# Fitting a minibinder to the surface of a methyltransferase

The surface covered by this binder lay on a SAM-dependent methyltransferase from Bacillota. It took in the enzyme's N-terminal helix, the loop after it, the end of a neighboring helix and an acidic stretch of strand. An 88-residue minibinder met it with its first and third helices.

The target sequence: MLDVRLRTVLSLVEPCKVLADVGTDHGYLPLEALKSGICEHAFAADLNELPLKRAQDTFAQSDVKDRVVFIRCSGIRDIPDPIDAVVIAGMGAETVMQIVTEDLERFRSIPQIILQVNKDVESLRRFMVQRGFDIVDEAITYKRHYYVVVKFAPSASHPEYNPFQLKYGPILLSQKDPIFLNHLTSRLNHVLDLASRVSHENKREAFVLEADAIRNVLDKES

The starting binder: MDIETVRKAVIAFKKLIARVLSSKNGSPKQEKLVKLYKELLKEFKKAKNSDDPEGREKAAAKARIAYKKFIILFLIYEEEKEDDDDDN

Predicted complex (target, then binder):
Amino acid sequence: MLDVRLRTVLSLVEPCKVLADVGTDHGYLPLEALKSGICEHAFAADLNELPLKRAQDTFAQSDVKDRVVFIRCSGIRDIPDPIDAVVIAGMGAETVMQIVTEDLERFRSIPQIILQVNKDVESLRRFMVQRGFDIVDEAITYKRHYYVVVKFAPSASHPEYNPFQLKYGPILLSQKDPIFLNHLTSRLNHVLDLASRVSHENKREAFVLEADAIRNVLDKES
Amino acid sequence: MDIETVRKAVIAFKKLIARVLSSKNGSPKQEKLVKLYKELLKEFKKAKNSDDPEGREKAAAKARIAYKKFIILFLIYEEEKEDDDDDN
Repeated sequence: MLDVRLRTVLSLVEPCKVLADVGTDHGYLPLEALKSGICEHAFAADLNELPLKRAQDTFAQSDVKDRVVFIRCSGIRDIPDPIDAVVIAGMGAETVMQIVTEDLERFRSIPQIILQVNKDVESLRRFMVQRGFDIVDEAITYKRHYYVVVKFAPSASHPEYNPFQLKYGPILLSQKDPIFLNHLTSRLNHVLDLASRVSHENKREAFVLEADAIRNVLDKES
Repeated sequence: MDIETVRKAVIAFKKLIARVLSSKNGSPKQEKLVKLYKELLKEFKKAKNSDDPEGREKAAAKARIAYKKFIILFLIYEEEKEDDDDDN
């Protein structure tokens, strides 16, 4: 059950004792984390009973079933401390931001926070940075759609990120993975098309500035 | 990822790479996993031995990339190995 999105999310998890998978639907991520030895113990959490039943069924024939605990709760609400890594994948950005807000102080004690949202990664990056988390790693993959995964860690500083970094990802911009460069090429073509069709000068100028910034990233790779 | 995190990652990989090496078939995926592990060790040693903070951060970044590639390929490799074991 190793889809490309799941492998990418898990690749951002560094070895730890306790991993929590929030919204664990079928339980594939914590299963693979335990089998690979990335974590020693896992919590598989979901708000709904049916996903947890599927996760239990997934674990039923595994040799790691003794190292998972299934919890029906919102976010991390009923997961006991300590949590060394939390994964929230496949959710909307607003839902993830609500989960973080509800238990913000506990999130500040979690060293690894790996988030994958279906849309509006920019708002998620801004939200987390404004609340004192650093962006410490990112990954991108493609299967019919681009999937961006962002890893956060608590920070004592006030991290400074410019709007371009929040939109495209400061780590993705520096690593320049080929999948990311293809994503930027598609975005460049779209932004140039928008610039050619808008009549409002301020909007056109903003698209041109964005296109120029994207082109600078792509040209340094050519 | 700081130097302590890279060190923990290297330590955690000992069992994983031993499982890869226990298969003596020399598959292309096995060879690539060994290469990625060696790259991780190389960047860890650079980071540990560097007096330069910028050099340490550059080595840590390369180690993070090698780690991510290793995990993705390892998960594919282990899934394929389990299918072969089921046939036996």

Every structure here was modeled, and every verdict on binding was a prediction drawn from those models, with nothing measured. A script chose the replacements, making each mutant from the best design so far, the incumbent.

## Helix 3, from the target's R7 to E14

The first mutant, E79D, shortened a binder glutamate that formed a salt bridge with the target's R7. The replacement was predicted to be roughly neutral for binding, and the starting design stayed. D79 lost the bridge and only grazed the target's M1, suggesting that this ion pair contributed little.

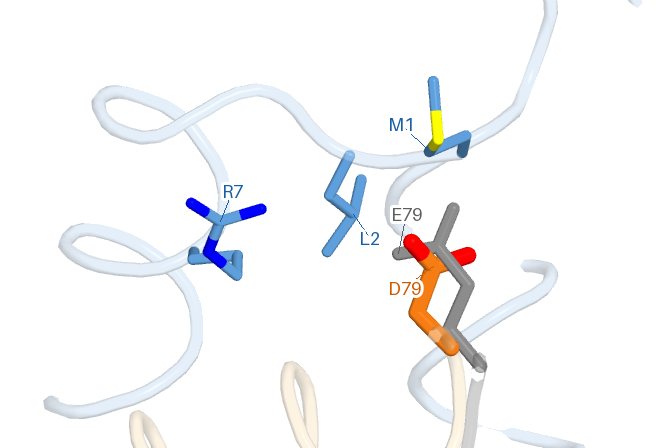
E79D near target M1, L2 and R7, with the old side chain in gray, the new one in orange and target residues in blue. In every panel, a dashed line is a polar contact in that particular model; a bond that most other predictions lack is treated as absent in the text.

L75V trimmed a helix 3 leucine that rested against the target's R7 and L10. Computed binding was essentially unaltered, and leucine was retained. Valine touched target R7 and E32, while binder I71 picked up L10. Binder E79 lost its salt bridge, and K68 its packing against target D137. A neighbor may have compensated for the smaller side chain.

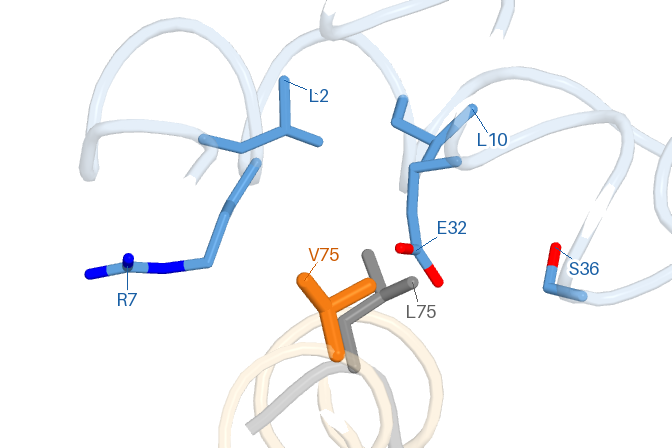
L75V among target R7, L10, E32 and S36.

Y67R/E79D changed two helix 3 residues. Y67 had lain against the target's E14 and P15 and hydrogen-bonded to the V13 backbone, while E79 had paired with R7. The combination appeared to improve predicted binding and became the incumbent.

R67 formed a salt bridge with target E14, and D79 touched M1, though it sat near the like-charged E32. Binder F13 also gained contact with target P15, and binder R64 with D137. Since E79D alone had been neutral, the arginine probably supplied the gain by giving an acidic loop residue a positive partner.

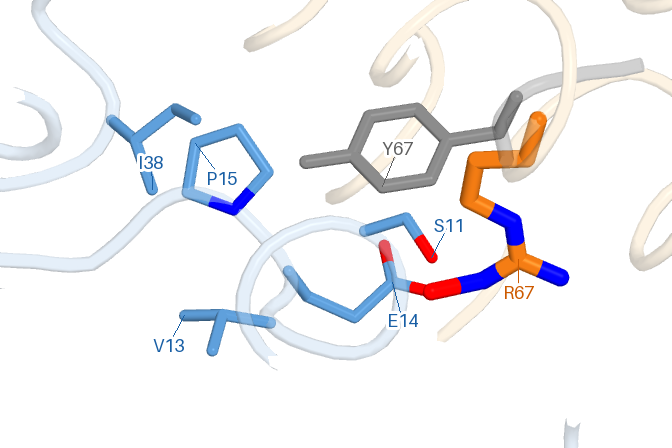
Y67R beside target V13, E14 and P15.

## The acidic strand and the length of helix 3

R64K/I76L altered binder residues that leaned on the target's D137 and R7, respectively. This mutant likely ranked far below the incumbent in predicted binding and was dropped. It could not be placed reliably on the target, leaving no contacts to show which replacement mattered.

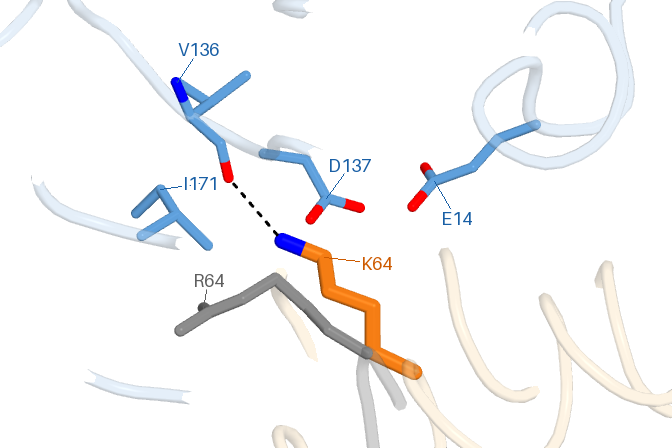
R64K, from the double mutant, near target E14, V136, D137 and I171.

R64K then came alone, changing only the arginine beside target D137. It was predicted to be highly detrimental to binding. Again no dependable bound arrangement emerged, so this replacement was enough to account for the previous result. Lysine preserved the charge, which hinted that arginine's reach or its broad, flat guanidinium group mattered.

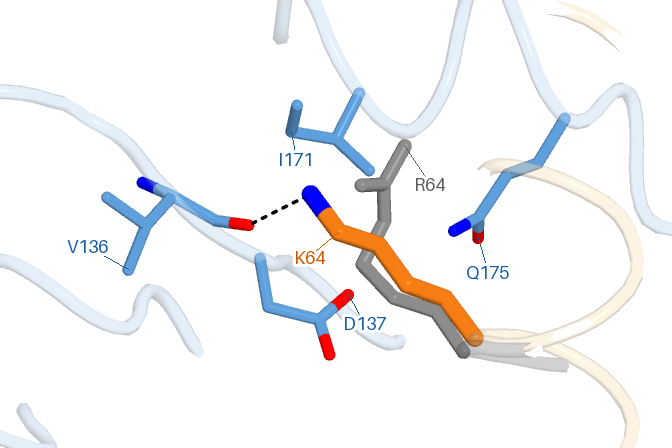
R64K with target V136, D137, I171 and Q175.

L75H/E82S replaced a leucine touching the target's R7, L10 and E32, along with a glutamate paired with target K35. Computed binding was much weaker, and the geometry of the complex was uncertain. A polar ring in a greasy contact could have been costly, as could losing the salt bridge, but the two effects were not separated.

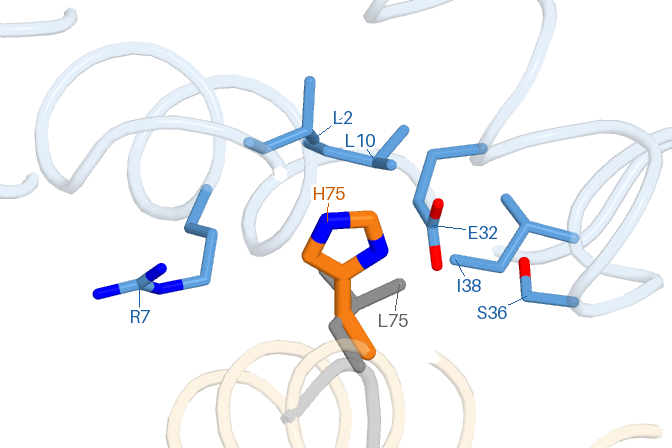
L75H laid onto the earlier design's pose, near target R7, L10 and E32.

F13Y/K68R added a hydroxyl to the helix 1 ring against target P15 and exchanged a helix 3 lysine. K68 had nestled against the target's S11, L12 and D137, with a salt bridge to D137 and hydrogen bonds to Q175 and the E138 backbone. The pair appeared to impair modeled binding and was not kept.

Y13 still touched P15. R68 kept the salt bridge and backbone bond but lost the packing and the bond to Q175. Binder R64 and I65 also lost their packing, although R67 gained a bond to the target's S11 backbone. Arginine may have fitted the lysine's niche poorly, but a cost from F13Y could not be excluded.

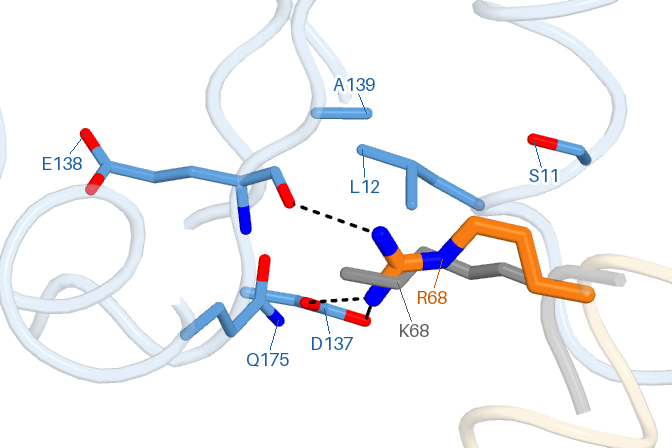
K68R among target S11, L12, D137, E138 and Q175.

## Helices 1 and 3 across the target's loops and strand

L16N put a polar amide in place of a helix 1 leucine that brushed the target's P15, S36 and G37. The prediction placed this mutant far below the incumbent, with no trustworthy position on the target. Such light contacts did not explain the loss. Leucine may have supported the binder's own fold, a job for which asparagine, a poor helix former, would be ill suited.

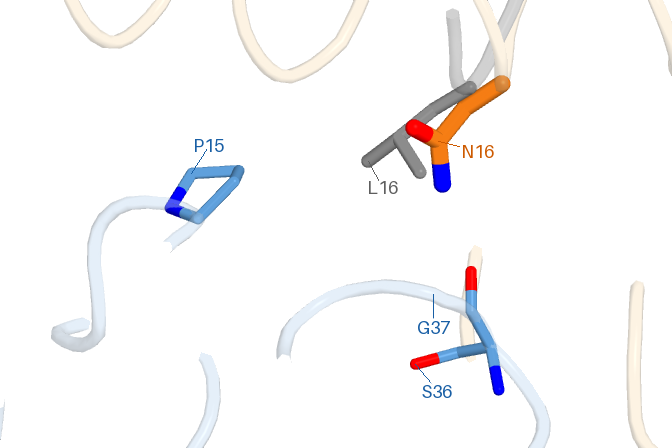
L16N laid onto the earlier design's pose, beside target P15, S36 and G37.

L16I/R67M exchanged that same leucine for its isomer and put methionine in place of the arginine paired with target E14. Together they were predicted to be very damaging to binding, and the model settled on no clear complex. Either isoleucine's branching near the helix backbone or the missing charge could have been responsible.

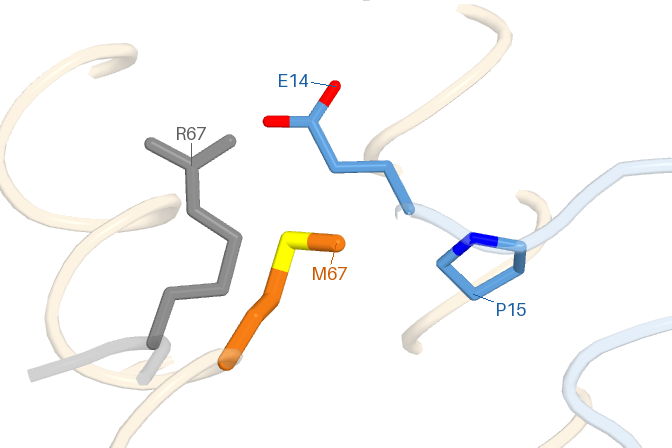
R67M, from the double mutant, next to target E14 and P15.

I65W/K68W brought two tryptophans into helix 3. Binder I65 had rested on the target's Q175, and K68 had sat against S11 and L12 while bonding to D137, E138 and Q175. Computed binding fell sharply, and the binder's position was left in doubt. The large rings may have crowded this corner, and tryptophan could not replace the lysine's salt bridge, but neither replacement was tested alone.

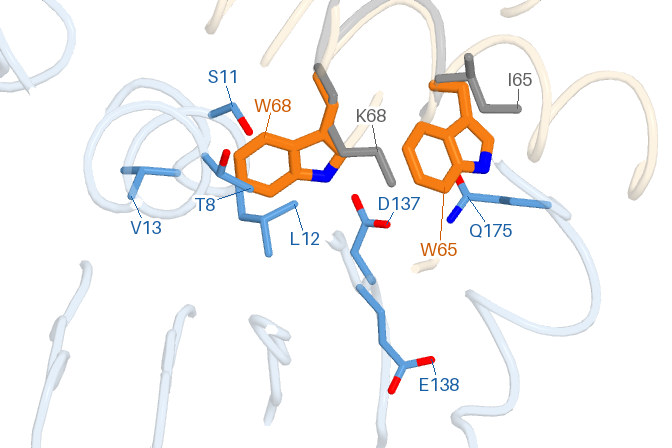
I65W and K68W laid onto the earlier design's pose, near target S11, L12, D137, E138 and Q175.

R67M by itself changed the binder residue that lay along target E14 and bridged to it. It appeared to impair predicted binding severely, with no reliable placement. Methionine offered length without charge, supporting the idea that the salt bridge mattered. The original tyrosine had been uncharged too, but its ring and hydrogen bond may have provided a hold that methionine lacked. The effect of L16I alone remained unknown.

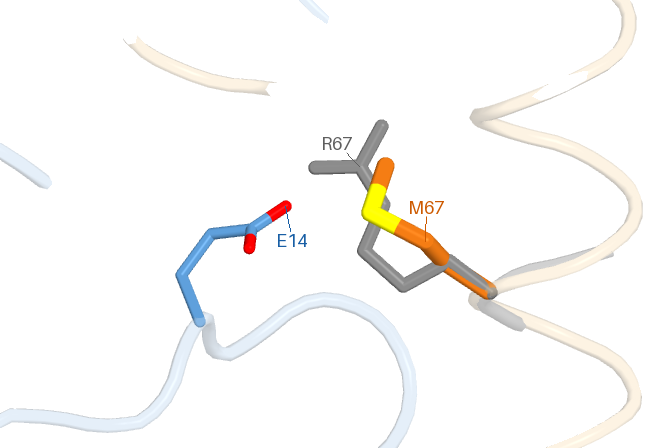
R67M laid onto the earlier design's pose, beside target E14.

I17V shortened a helix 1 isoleucine that made no consistent contact with the target. The mutant likely ranked alongside the incumbent in predicted binding, so isoleucine stayed. Valine did not engage the target either. Binder I71 lost its contact with target I38, and D79 was no longer close to target E32, but position 17 itself seemed to lie outside the interface.

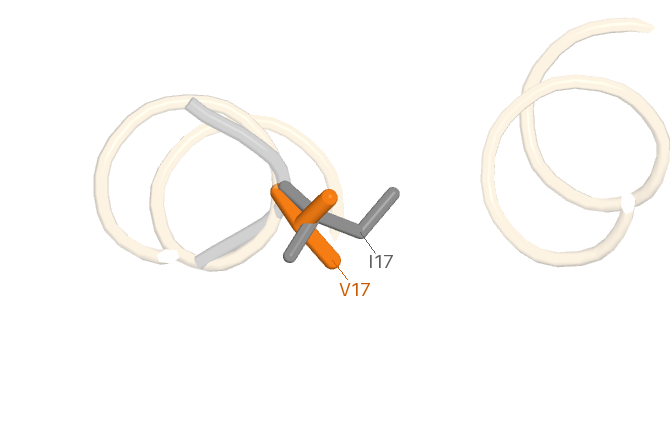
I17V, with no target residue close enough to be drawn.

R19H/L75W changed one residue on each binding helix. R19 had touched the target's S36 and hydrogen-bonded to the backbones of K35 and S36, while L75 had met target R7, L10 and E32. The pair was predicted to be about neutral for binding and was not carried forward.

H19 made no lasting contact, whereas W75 spread across the target's L2, R7, L10 and S11. The whole binder shifted: its T5 reached target E14, its A9 reached P15, and its F13 moved from P15 to I38, while its R64 and I65 lost their packing. The gains and losses may simply have canceled.

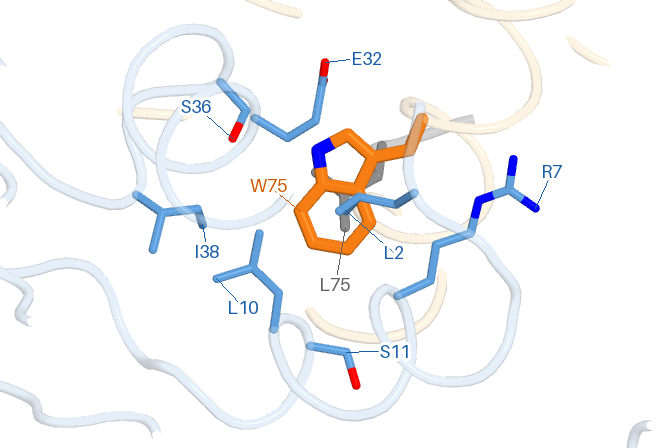
L75W among target L2, R7, L10 and S11.

## Around the target's P15, S36 and D137

A12V enlarged a helix 1 alanine that sat against the target's P15. Computed binding was much tighter, and this mutant became the incumbent, carrying Y67R/E79D with it.

V12 still lay on P15, and the contacts around it changed. Binder A9 joined it on the proline, L16 settled against target S36, and I72 reached target T8. Binder R19 and F74 gave up their contacts with S36. Valine's two extra methyl groups probably fitted the nonpolar proline ring more snugly and helped both helices seat themselves.

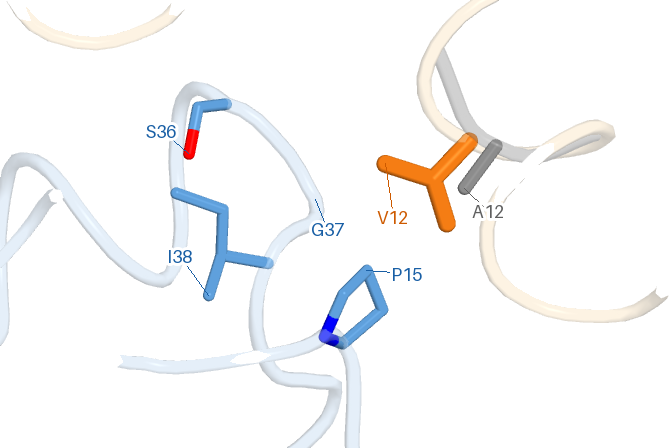
A12V near target P15, S36, G37 and I38, with the old binder laid onto the new pose.

L16N/E80I replaced the leucine now resting on target S36, together with a helix 3 glutamate that had no regular partner on the target. In predicted binding it likely ranked far below the incumbent, and no credible complex was found. L16N alone had been very costly earlier, making it the probable cause, while the effect of E80I stayed unresolved.

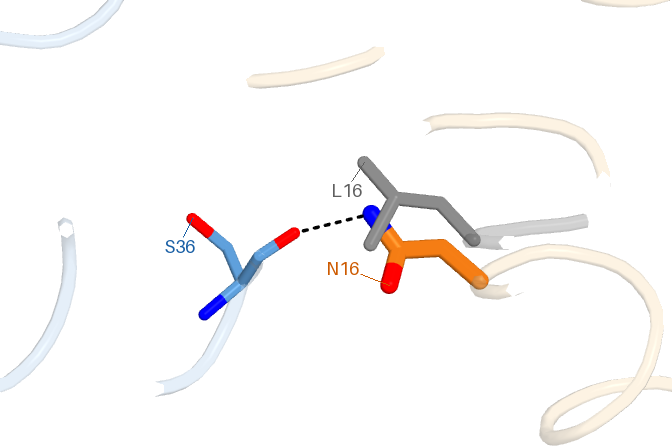
L16N, from the double mutant, beside target S36.

R64K was then made in the new incumbent, where the arginine lightly touched the target's E14, V136 and D137. It was predicted to be detrimental to binding, though less so than before, and was dropped. K64 formed a hydrogen bond to the V136 backbone, so the contacts did not explain the loss. A better fit on helix 1 may have cushioned the change.

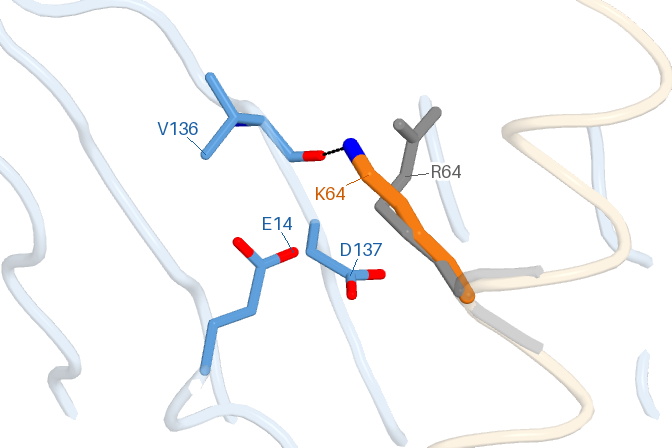
R64K near target E14, V136 and D137.

V12M put a longer, more flexible side chain in place of the binder valine against target P15. Computed binding was much weaker, and valine was retained. M12 still touched P15 and also reached target I38, so an added contact did not mean a better fit. Taken with the alanine result, this suggested a space with room for a little more than a methyl group, where a long chain could hold the helix away from the surface.

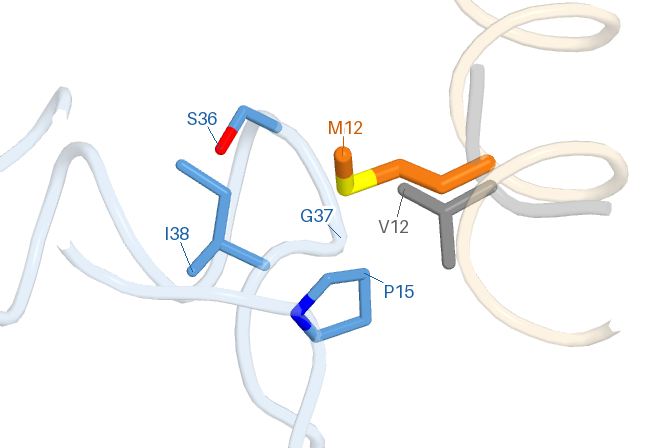
V12M among target P15, S36, G37 and I38.

## What this surface asked of a binder

The best design overall was A12V/Y67R/E79D. It ranked far above the starting binder in predicted binding, and its interface was modeled with confidence.

The final binder: MDIETVRKAVIVFKKLIARVLSSKNGSPKQEKLVKLYKELLKEFKKAKNSDDPEGREKAAAKARIARKKFIILFLIYEDEKEDDDDDN

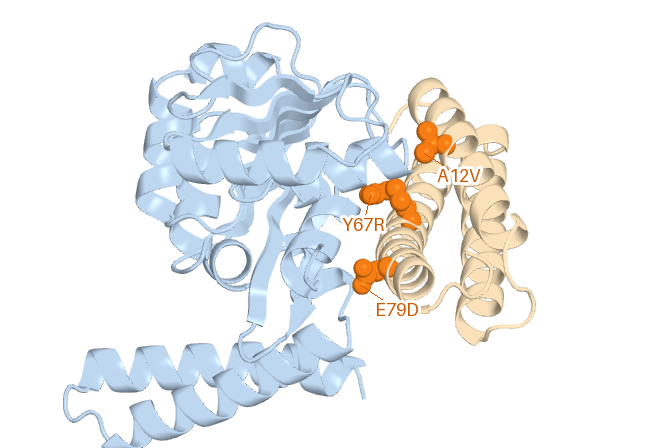
The whole final complex, with the target in pale blue, the binder in pale orange and the side chains of A12V, Y67R and E79D as orange spheres.

On helix 1, the predictions favored a close-fitting nonpolar cover for the target's P15, supplied by binder A9, V12 and F13. Valine at position 12 did much better than either alanine or methionine. Leucine was strongly preferred to asparagine at position 16, beside target S36.

On helix 3, they favored positive side chains facing the target's E14 and D137. Arginine at binder position 67 bridged to both in the final model, and arginine beat lysine at 64. Lysine at 68 combined a salt bridge with packing on target S11 and L12, and both double mutants that replaced it fared worse. Binder I71, I72, L75 and I76 laid a nonpolar strip along the target's first helix, with some latitude in size at 75, and either acidic residue served at 79.

The models argued against methionine at binder positions 12 and 67, asparagine at 16, paired tryptophans at 65 and 68, and histidine at 75 combined with the loss of E82, the partner of target K35. Across this surface, the predictions favored matching the shape of a side chain as well as its charge.